# Side-chain changes in a minibinder against a glyoxalase-family protein

The binder covered a surface built mainly from β-strands and their adjoining loops, where aromatic and aliphatic side chains lay beside polar and acidic ones. This surface belonged to a Propionibacteriales protein of the glyoxalase/bleomycin resistance protein/dioxygenase superfamily. All structures and binding outcomes described here were computed, and none was measured.

Target sequence: MGTVSFEGLVIFCADVEKSAAFYEGLLGLRRQSSDGDITLALPTKGNPEGAWLLLHKRHEGIDVTPHELGTFTVDDVDGLVERLRADGHRITSEPTDQPWGVREANVADPDGYTLTLSQPLPTASS

Starting binder sequence: SDKTLGELKRELRKAKDAAEFLRENPEARRFMRRNRVLARAEKLRNADDPAAFQAELKKFVDENPEELYKNGRALMFIHELKVVTKAAVEAQ

Co-folded model of the target and the binder:
Amino acid sequence: MGTVSFEGLVIFCADVEKSAAFYEGLLGLRRQSSDGDITLALPTKGNPEGAWLLLHKRHEGIDVTPHELGTFTVDDVDGLVERLRADGHRITSEPTDQPWGVREANVADPDGYTLTLSQPLPTASS
Amino acid sequence: SDKTLGELKRELRKAKDAAEFLRENPEARRFMRRNRVLARAEKLRNADDPAAFQAELKKFVDENPEELYKNGRALMFIHELKVVTKAAVEAQ
């Protein structure tokens, strides 16, 4: 009987070092390997080494449409958004409390890939 | 049974020579044969040394840009081969 597991993602970057400054430098993803392209760890619950994010150089003439990468849990969405803004990154939706118990923002990486940055809100005392 | 890309990636991180890894690893060769793009690169295992492997891998990548961009599993496997090979060339 077969199983399904998530292995990783490739994104295509105009400038791999600029993308690394975003994902490794600002988001704190751990670098696994580099050969001009860069592989970062994409930690998931219960598997901090399970998935990978490959920052692959986008060559001229290759048609790539940036898309949403997913939701990243963060400790301080307001602080992270301010650091991203200070470095000139696009905030596509400001941090806002959501009815399902998180404070979320949407941001774009240097190539237009988008991320949801999600901070769990404290559970009310009861 | 077949190895996942993740398992092969972890094994490659321990390898000192990519061509030797491919020659000694039937499951890695099977992974390559089952991938439409990587199947065309099976000859890489015959490289005489790491510098030859590096040159042949670069040639393969340069000759298959469109096919590789549509195949994330191939891109990741090639990335790991490049990392092993760069280290081997630098160690010589």

The 92-residue minibinder met the target through helices 1, 6 and 7. Each round mutated the best design so far. Mutated residues are always the binder's, and the residues they contact are the target's.

## Round 1

Arg13 to His, Tyr69 to Gln and His79 to Arg were combined. Arg13 had hydrogen-bonded to Gln32, and Tyr69 had rested against Phe12 and Ile62. His79 had hydrogen-bonded to Ser33 and Thr39 while touching Ser34, Asp37 and Leu54. Relative to the starting design, the predicted interaction was much weaker. The variant could not be placed reliably, and with three contacts altered, no single cause emerged.

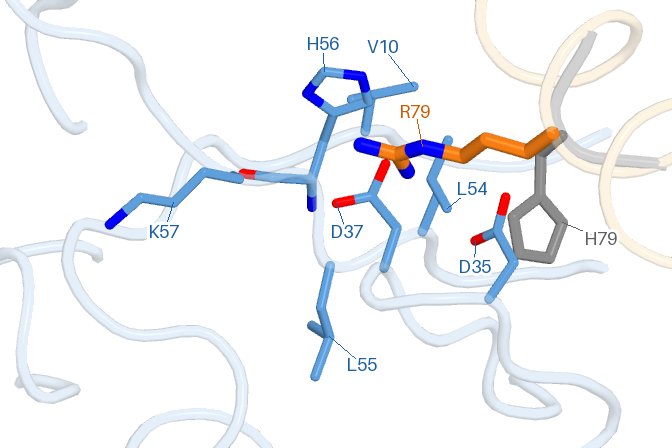
His79 to Arg, overlaid on the earlier pose near the target's Asp37, Leu54 and His56, with the old side chain gray, the new one orange and target residues blue. Throughout, dashed lines are the polar contacts of just the one model drawn; the description keeps to bonds found in a majority of the models.

## Round 2

Leu5 to Val, Tyr69 to Lys and Leu75 to Val came next. Leu5, in helix 1, had grazed Glu7 and Trp52; Tyr69 and Leu75 had shared Phe12, with Leu75 also reaching Val10 and His56. The variant's modelled grip was far looser than before, and its position was uncertain. Shorter side chains and a new charge may have left the nonpolar patch poorly covered.

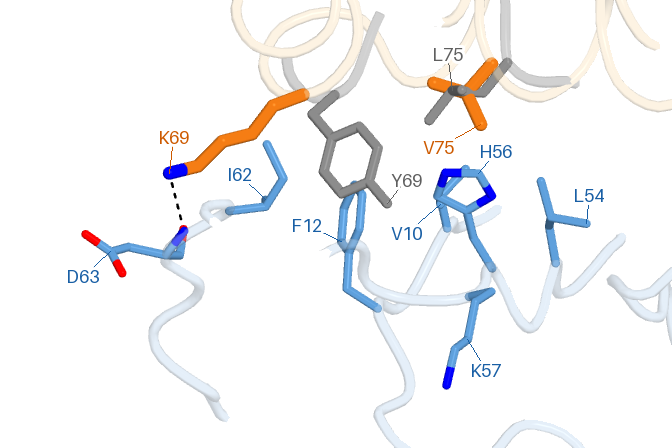
Tyr69 to Lys and Leu75 to Val near the target's Val10, Phe12, His56 and Ile62.

## Round 3

Tyr69 to Ile and Leu75 to Asn replaced both residues lying against Phe12. Bearing these mutations, the binder was predicted to bind much less strongly. No dependable arrangement emerged. Isoleucine remained hydrophobic but had less reach, while asparagine's amide probably suited Val10 and Phe12 poorly.

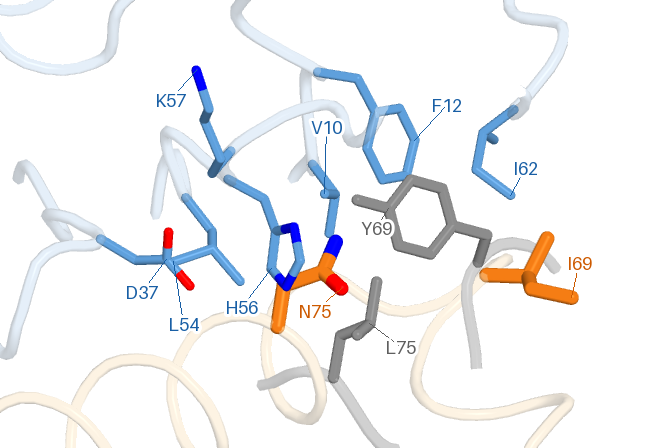
Tyr69 to Ile and Leu75 to Asn, overlaid on the earlier pose near the target's Val10, Phe12 and Ile62.

## Round 4

Tyr69 to Asp was paired with Lys82 to His, changing helix 6's contact with Phe12 and Ile62 and helix 7's contact with Asp35. The pair left a weaker binder in the prediction, with no trustworthy placement. A carboxylate beside nonpolar residues, or less positive charge beside Asp35, could have been responsible.

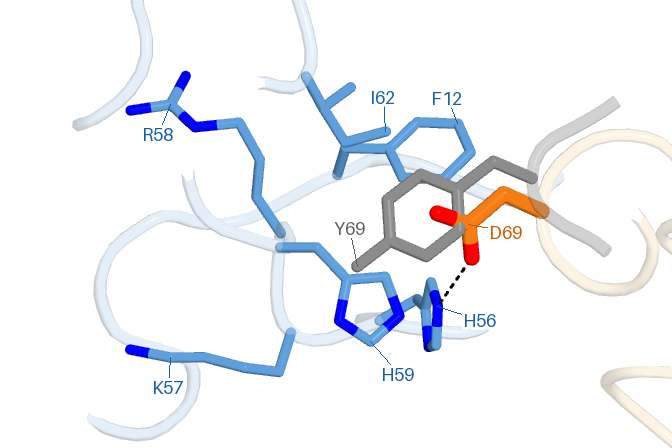
Tyr69 to Asp near the target's Phe12, His56 and Ile62.

## Round 5

Arg13 to Leu, Tyr69 to Glu and Val83 to Gln altered the partners of Gln32, the Phe12 patch and Ser33, respectively. Relative to the best design so far, they made the computed interaction much weaker. The binding geometry was unresolved. Leucine could not supply arginine's hydrogen bond, and glutamate may have been costly to bury.

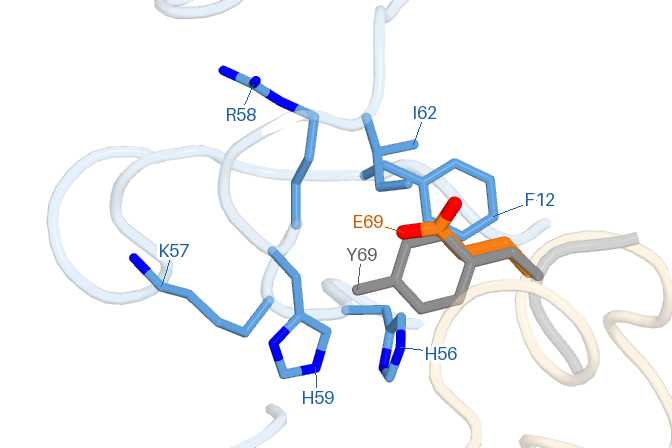
Tyr69 to Glu near the target's Phe12, His59 and Ile62.

## Round 6

Leu5 to Val accompanied Val83 to Glu. Leu5 had lightly touched Glu7 and Trp52, and Val83 had sat against Ser33. The variant's predicted grip was far looser, and its contacts could not be assigned. Glutamate may have been unwelcome near the target's Asp35, although the shortened residue 5 could also have mattered.

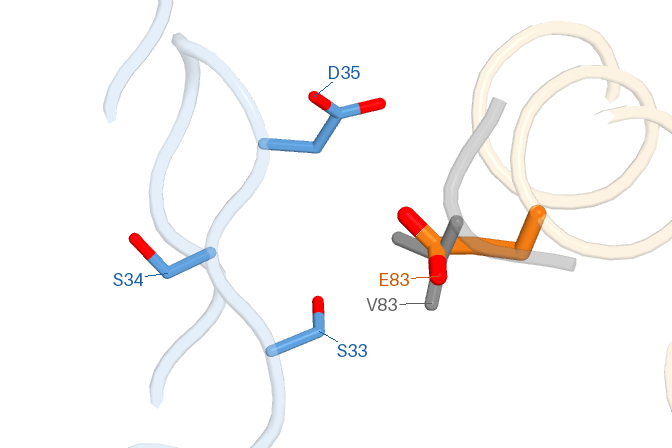
Val83 to Glu near the target's Ser33, Ser34 and Asp35.

## Round 7

Glu80 to Arg and Lys82 to Ile both fell in helix 7, where Glu80 had brushed Ser33 and Lys82 had lain against Asp35. With these mutations, the binder was expected to bind much less strongly. It found no well-defined position. Isoleucine was plausibly a poor neighbour for aspartate, but the charge reversal at position 80 was not tested separately.

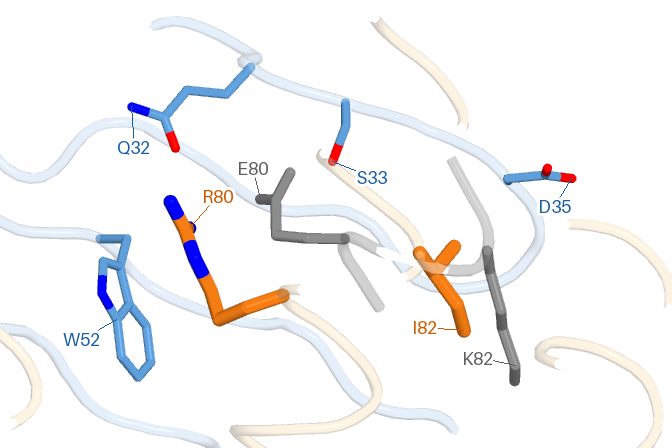
Glu80 to Arg and Lys82 to Ile near the target's Ser33, Asp35 and Trp52.

## Round 8

Leu5 to Ala and Glu80 to Thr shortened two residues at the margins, the first beside Glu7 and Trp52, the second beside Ser33. They left a much weaker binder in the model, without a credible placement. Such light original contacts did not explain so large a loss.

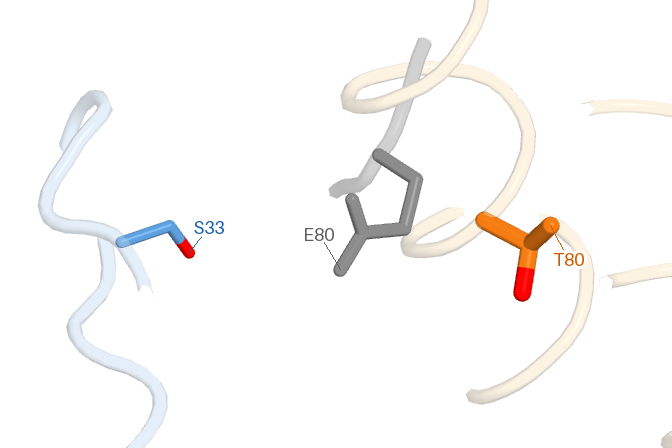
Glu80 to Thr beside the target's Ser33.

## Round 9

Glu66 to Trp, Lys82 to Arg and Val83 to Lys were introduced together. Glu66 had skimmed Ile62, while Lys82 and Val83 had met Asp35 and Ser33. Against the best design so far, the predicted interaction was much weaker. The complex was poorly defined; all three side chains were larger, so crowding was one possibility.

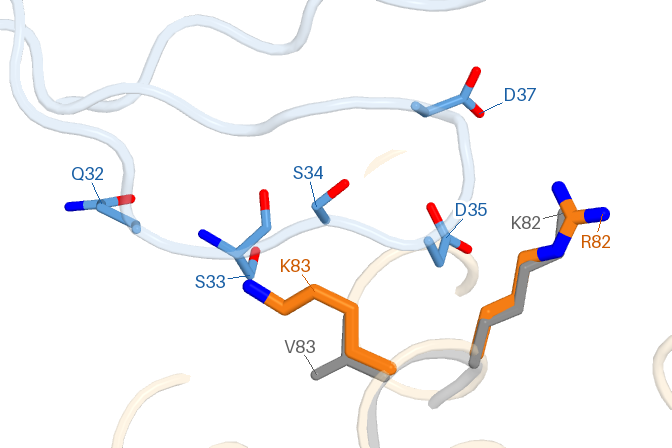
Lys82 to Arg and Val83 to Lys, overlaid on the earlier pose near the target's Ser33, Asp35 and Asp37.

## Round 10

Asp2 to Glu changed a loop residue with no persistent target contact. The variant's computed grip was about as tight as before. Glutamate kept the charge and likewise stayed clear of the target, which probably explained the indifference. The starting design remained the best so far.

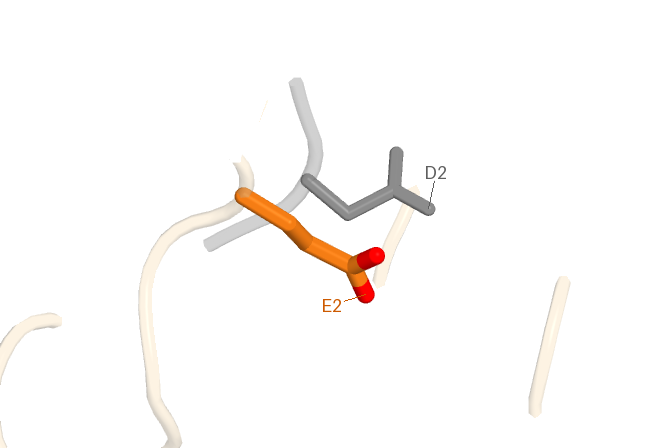
Asp2 to Glu, with no target residue close enough to be drawn.

## Round 11

Leu5 to Ile and Glu66 to Asp modified glancing contacts, with Glu7 and Trp52 and with Ile62, respectively. Bearing both, the binder was predicted to bind far less strongly and could not be positioned with confidence. The contacts offered little explanation, though both replacements generally favor helices less than the originals.

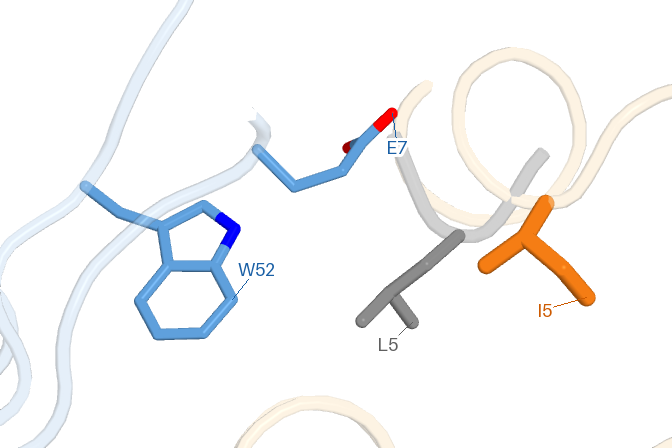
Leu5 to Ile near the target's Glu7 and Trp52.

## Round 12

Lys9 to Arg changed a helix 1 residue that had hydrogen-bonded to Gln32 and lain against Trp52. The mutation left a stronger predicted binder and was carried forward. Arginine kept both contacts, and its flat guanidinium group may have suited the indole ring and the amide better. Elsewhere, the binder's His79 exchanged its Thr39 hydrogen bond for a packing contact.

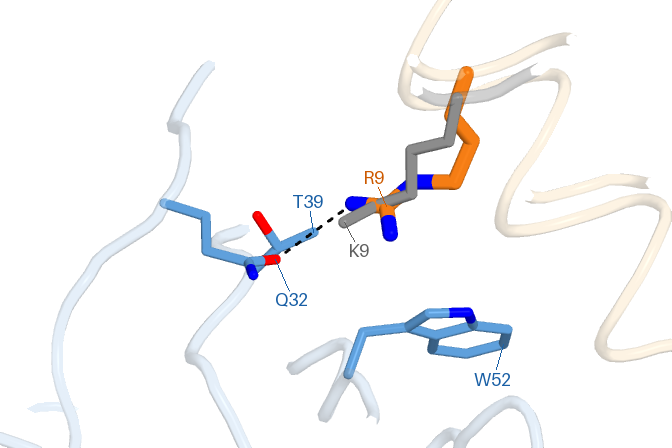
Lys9 to Arg near the target's Gln32, Thr39 and Trp52.

## Round 13

Arg45 to Ile was combined with Lys86 to Thr. Arg45, in helix 4, had no lasting target contact; Lys86, in helix 7, had grazed Ser34 and Asp35. Relative to the best design so far, the modelled interaction was stronger, and both mutations were kept. Thr86 hydrogen-bonded to Asp35, Ile45 stayed off the interface, and the binder's Leu75 lost contact with Val10. A short hydroxyl donor may have fitted the carboxylate better than flexible lysine, but its contribution was not isolated.

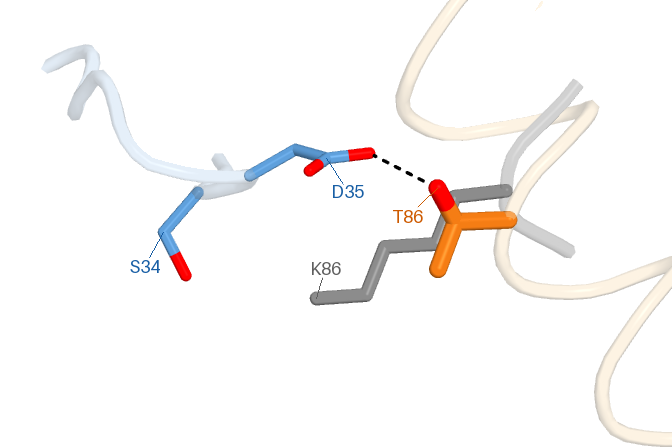
Lys86 to Thr near the target's Ser34 and Asp35.

## Round 14

Met76 to Trp replaced a helix 7 side chain nestled among Thr39, Trp52 and Leu54. The variant's predicted grip was looser than before. Trp76 retained only Trp52, and the binder's Arg9 lost its contact with that ring. New contacts from the binder's Leu5 to Glu7 and from its Arg13 to the Gln32 backbone did not compensate. The rigid indole probably fitted this site less well than flexible methionine.

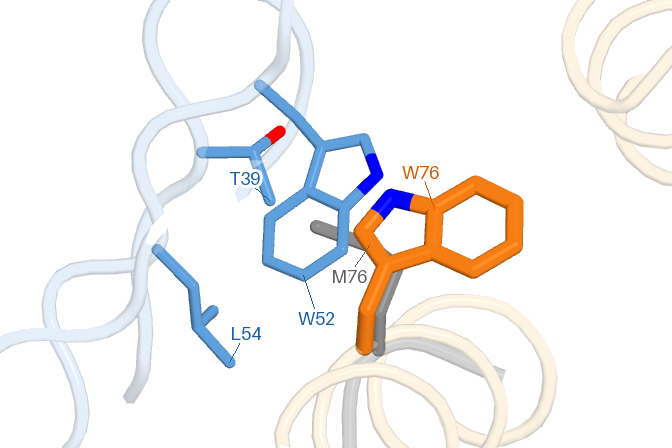
Met76 to Trp near the target's Thr39, Trp52 and Leu54.

## Round 15

Tyr69 to Thr, Arg73 to Lys and Glu80 to Asp were made together. In this background, Tyr69 had touched Phe12, Ile62 and Val64, Arg73 had no stable partner, and Glu80 had brushed Ser33. So mutated, the binder was expected to bind much less strongly, and its placement was unreliable. Threonine may have been too short to cover the nonpolar patch.

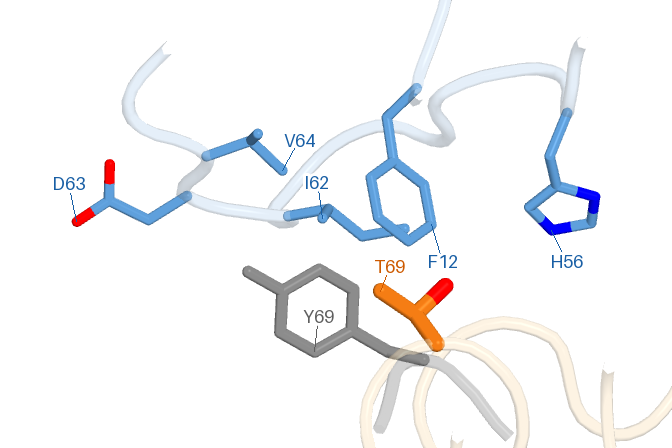
Tyr69 to Thr near the target's Phe12, Ile62 and Val64.

## Round 16

Ala41 to Val, Asp62 to Glu and Tyr69 to Met were combined. The first two sites, in helices 4 and 5, had no regular target contact, whereas Tyr69 had covered Phe12, Ile62 and Val64. The mutations left a stronger binder in the prediction, and all three were retained. Met69 held Phe12 and Ile62 but not Val64, the binder's Glu62 grazed His59, and Val41 remained away from the target. Long, uncharged methionine apparently could stand in for the ring, though the gain could not be assigned to it alone.

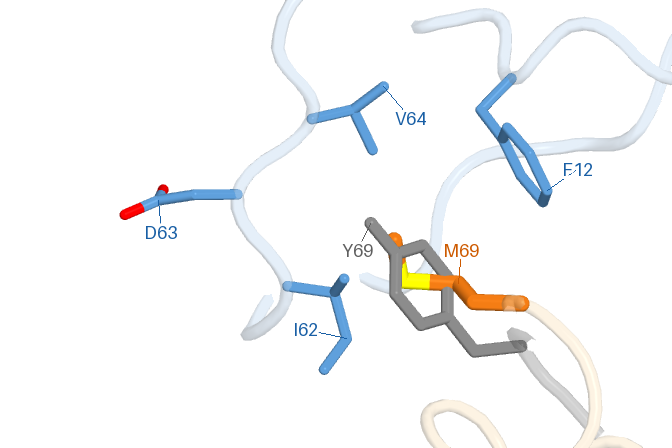
Tyr69 to Met near the target's Phe12, Ile62 and Val64.

## Round 17

Glu62 to Asn removed the charge from the binder residue that skimmed His59. Compared with the best design so far, the computed interaction was neither stronger nor weaker, and glutamate was kept. Asparagine made a similarly faint contact, suggesting that charge mattered little here.

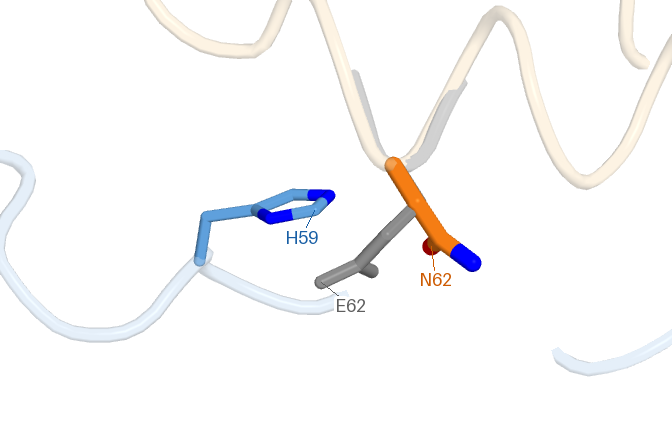
The binder's Glu62 to Asn beside the target's His59.

## Round 18

Leu5 to Arg, Met76 to Phe and Glu80 to Pro were applied together. Leu5 had by then settled against Glu7 and Trp52, Met76 had contacted Thr39, Trp52 and Leu54, and Glu80 had grazed Ser33. The variant's modelled grip was far looser, with no clear binding position. Proline may have distorted helix 7, and phenylalanine may have shared tryptophan's difficulty at position 76.

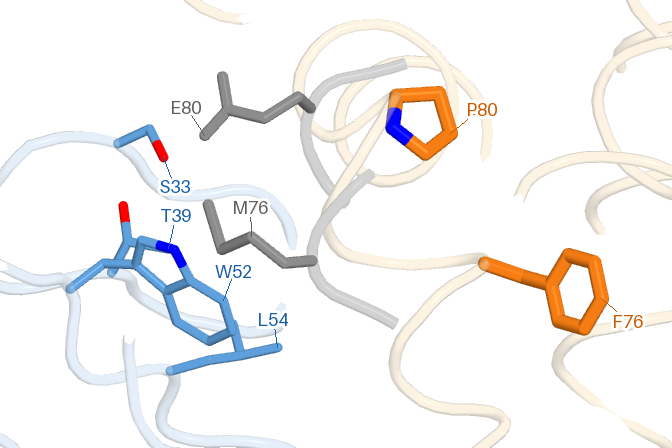
Met76 to Phe and Glu80 to Pro, overlaid on the earlier pose near the target's Ser33, Trp52 and Leu54.

## Round 19

His79 to Asn changed a residue that had hydrogen-bonded to Ser33 and touched Ser34, Asp37, Thr39 and Leu54. Bearing this mutation, the binder was predicted to bind much less strongly. Asn79 hydrogen-bonded to Thr39 but lost the other contacts. The small amide apparently could not reproduce the imidazole's combination of reach, flat surface and hydrogen bonding.

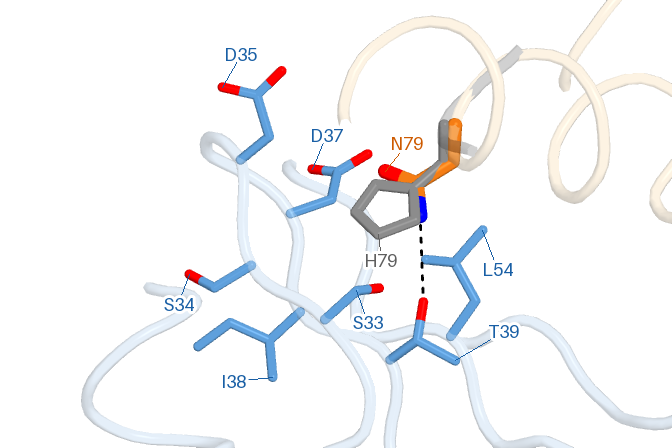
His79 to Asn near the target's Ser33, Asp37, Thr39 and Leu54.

## What the predictions favored

The best design overall came from round 16 and carried Lys9 to Arg, Ala41 to Val, Arg45 to Ile, Asp62 to Glu, Tyr69 to Met and Lys86 to Thr. It was predicted to bind far more strongly than the starting design, through a confidently modelled interface.

Final binder sequence: SDKTLGELRRELRKAKDAAEFLRENPEARRFMRRNRVLARVEKLINADDPAAFQAELKKFVEENPEELMKNGRALMFIHELKVVTTAAVEAQ

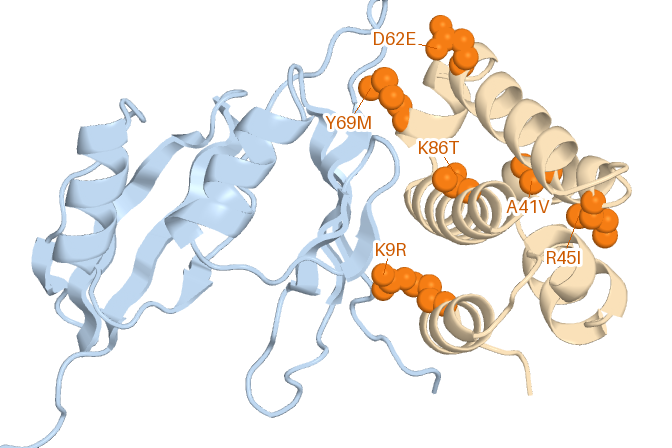
The whole final complex, with the target pale blue, the binder pale orange and side chains that differ from the start as orange spheres.

Single mutations gave the clearest guidance. The predictions favored arginine over lysine at binder position 9, beside the target's Gln32 and Trp52. They preferred flexible methionine to tryptophan at 76, against Thr39, Trp52 and Leu54, and histidine to asparagine at 79, spanning Ser33 to Leu54.

The remaining preferences were less certain because they came from combined mutations. The target's Phe12 patch appeared to suit methionine or tyrosine at binder position 69 and leucine at 75, with the binder's Pro65 and Glu66 also meeting Ile62. At the polar edge, the favored design placed Val83 against Ser33, and Lys82 and the hydrogen-bonding Thr86 against Asp35. Its Leu5 lay against Trp52 and Glu7, and its Arg73 formed a salt bridge with Glu7.

The predictions argued against charged or short side chains facing Phe12, bulky rings at 76 and proline within helix 7. They also counselled caution at the lightly contacting binder positions 5, 66 and 80, since every combination that altered them fared much worse.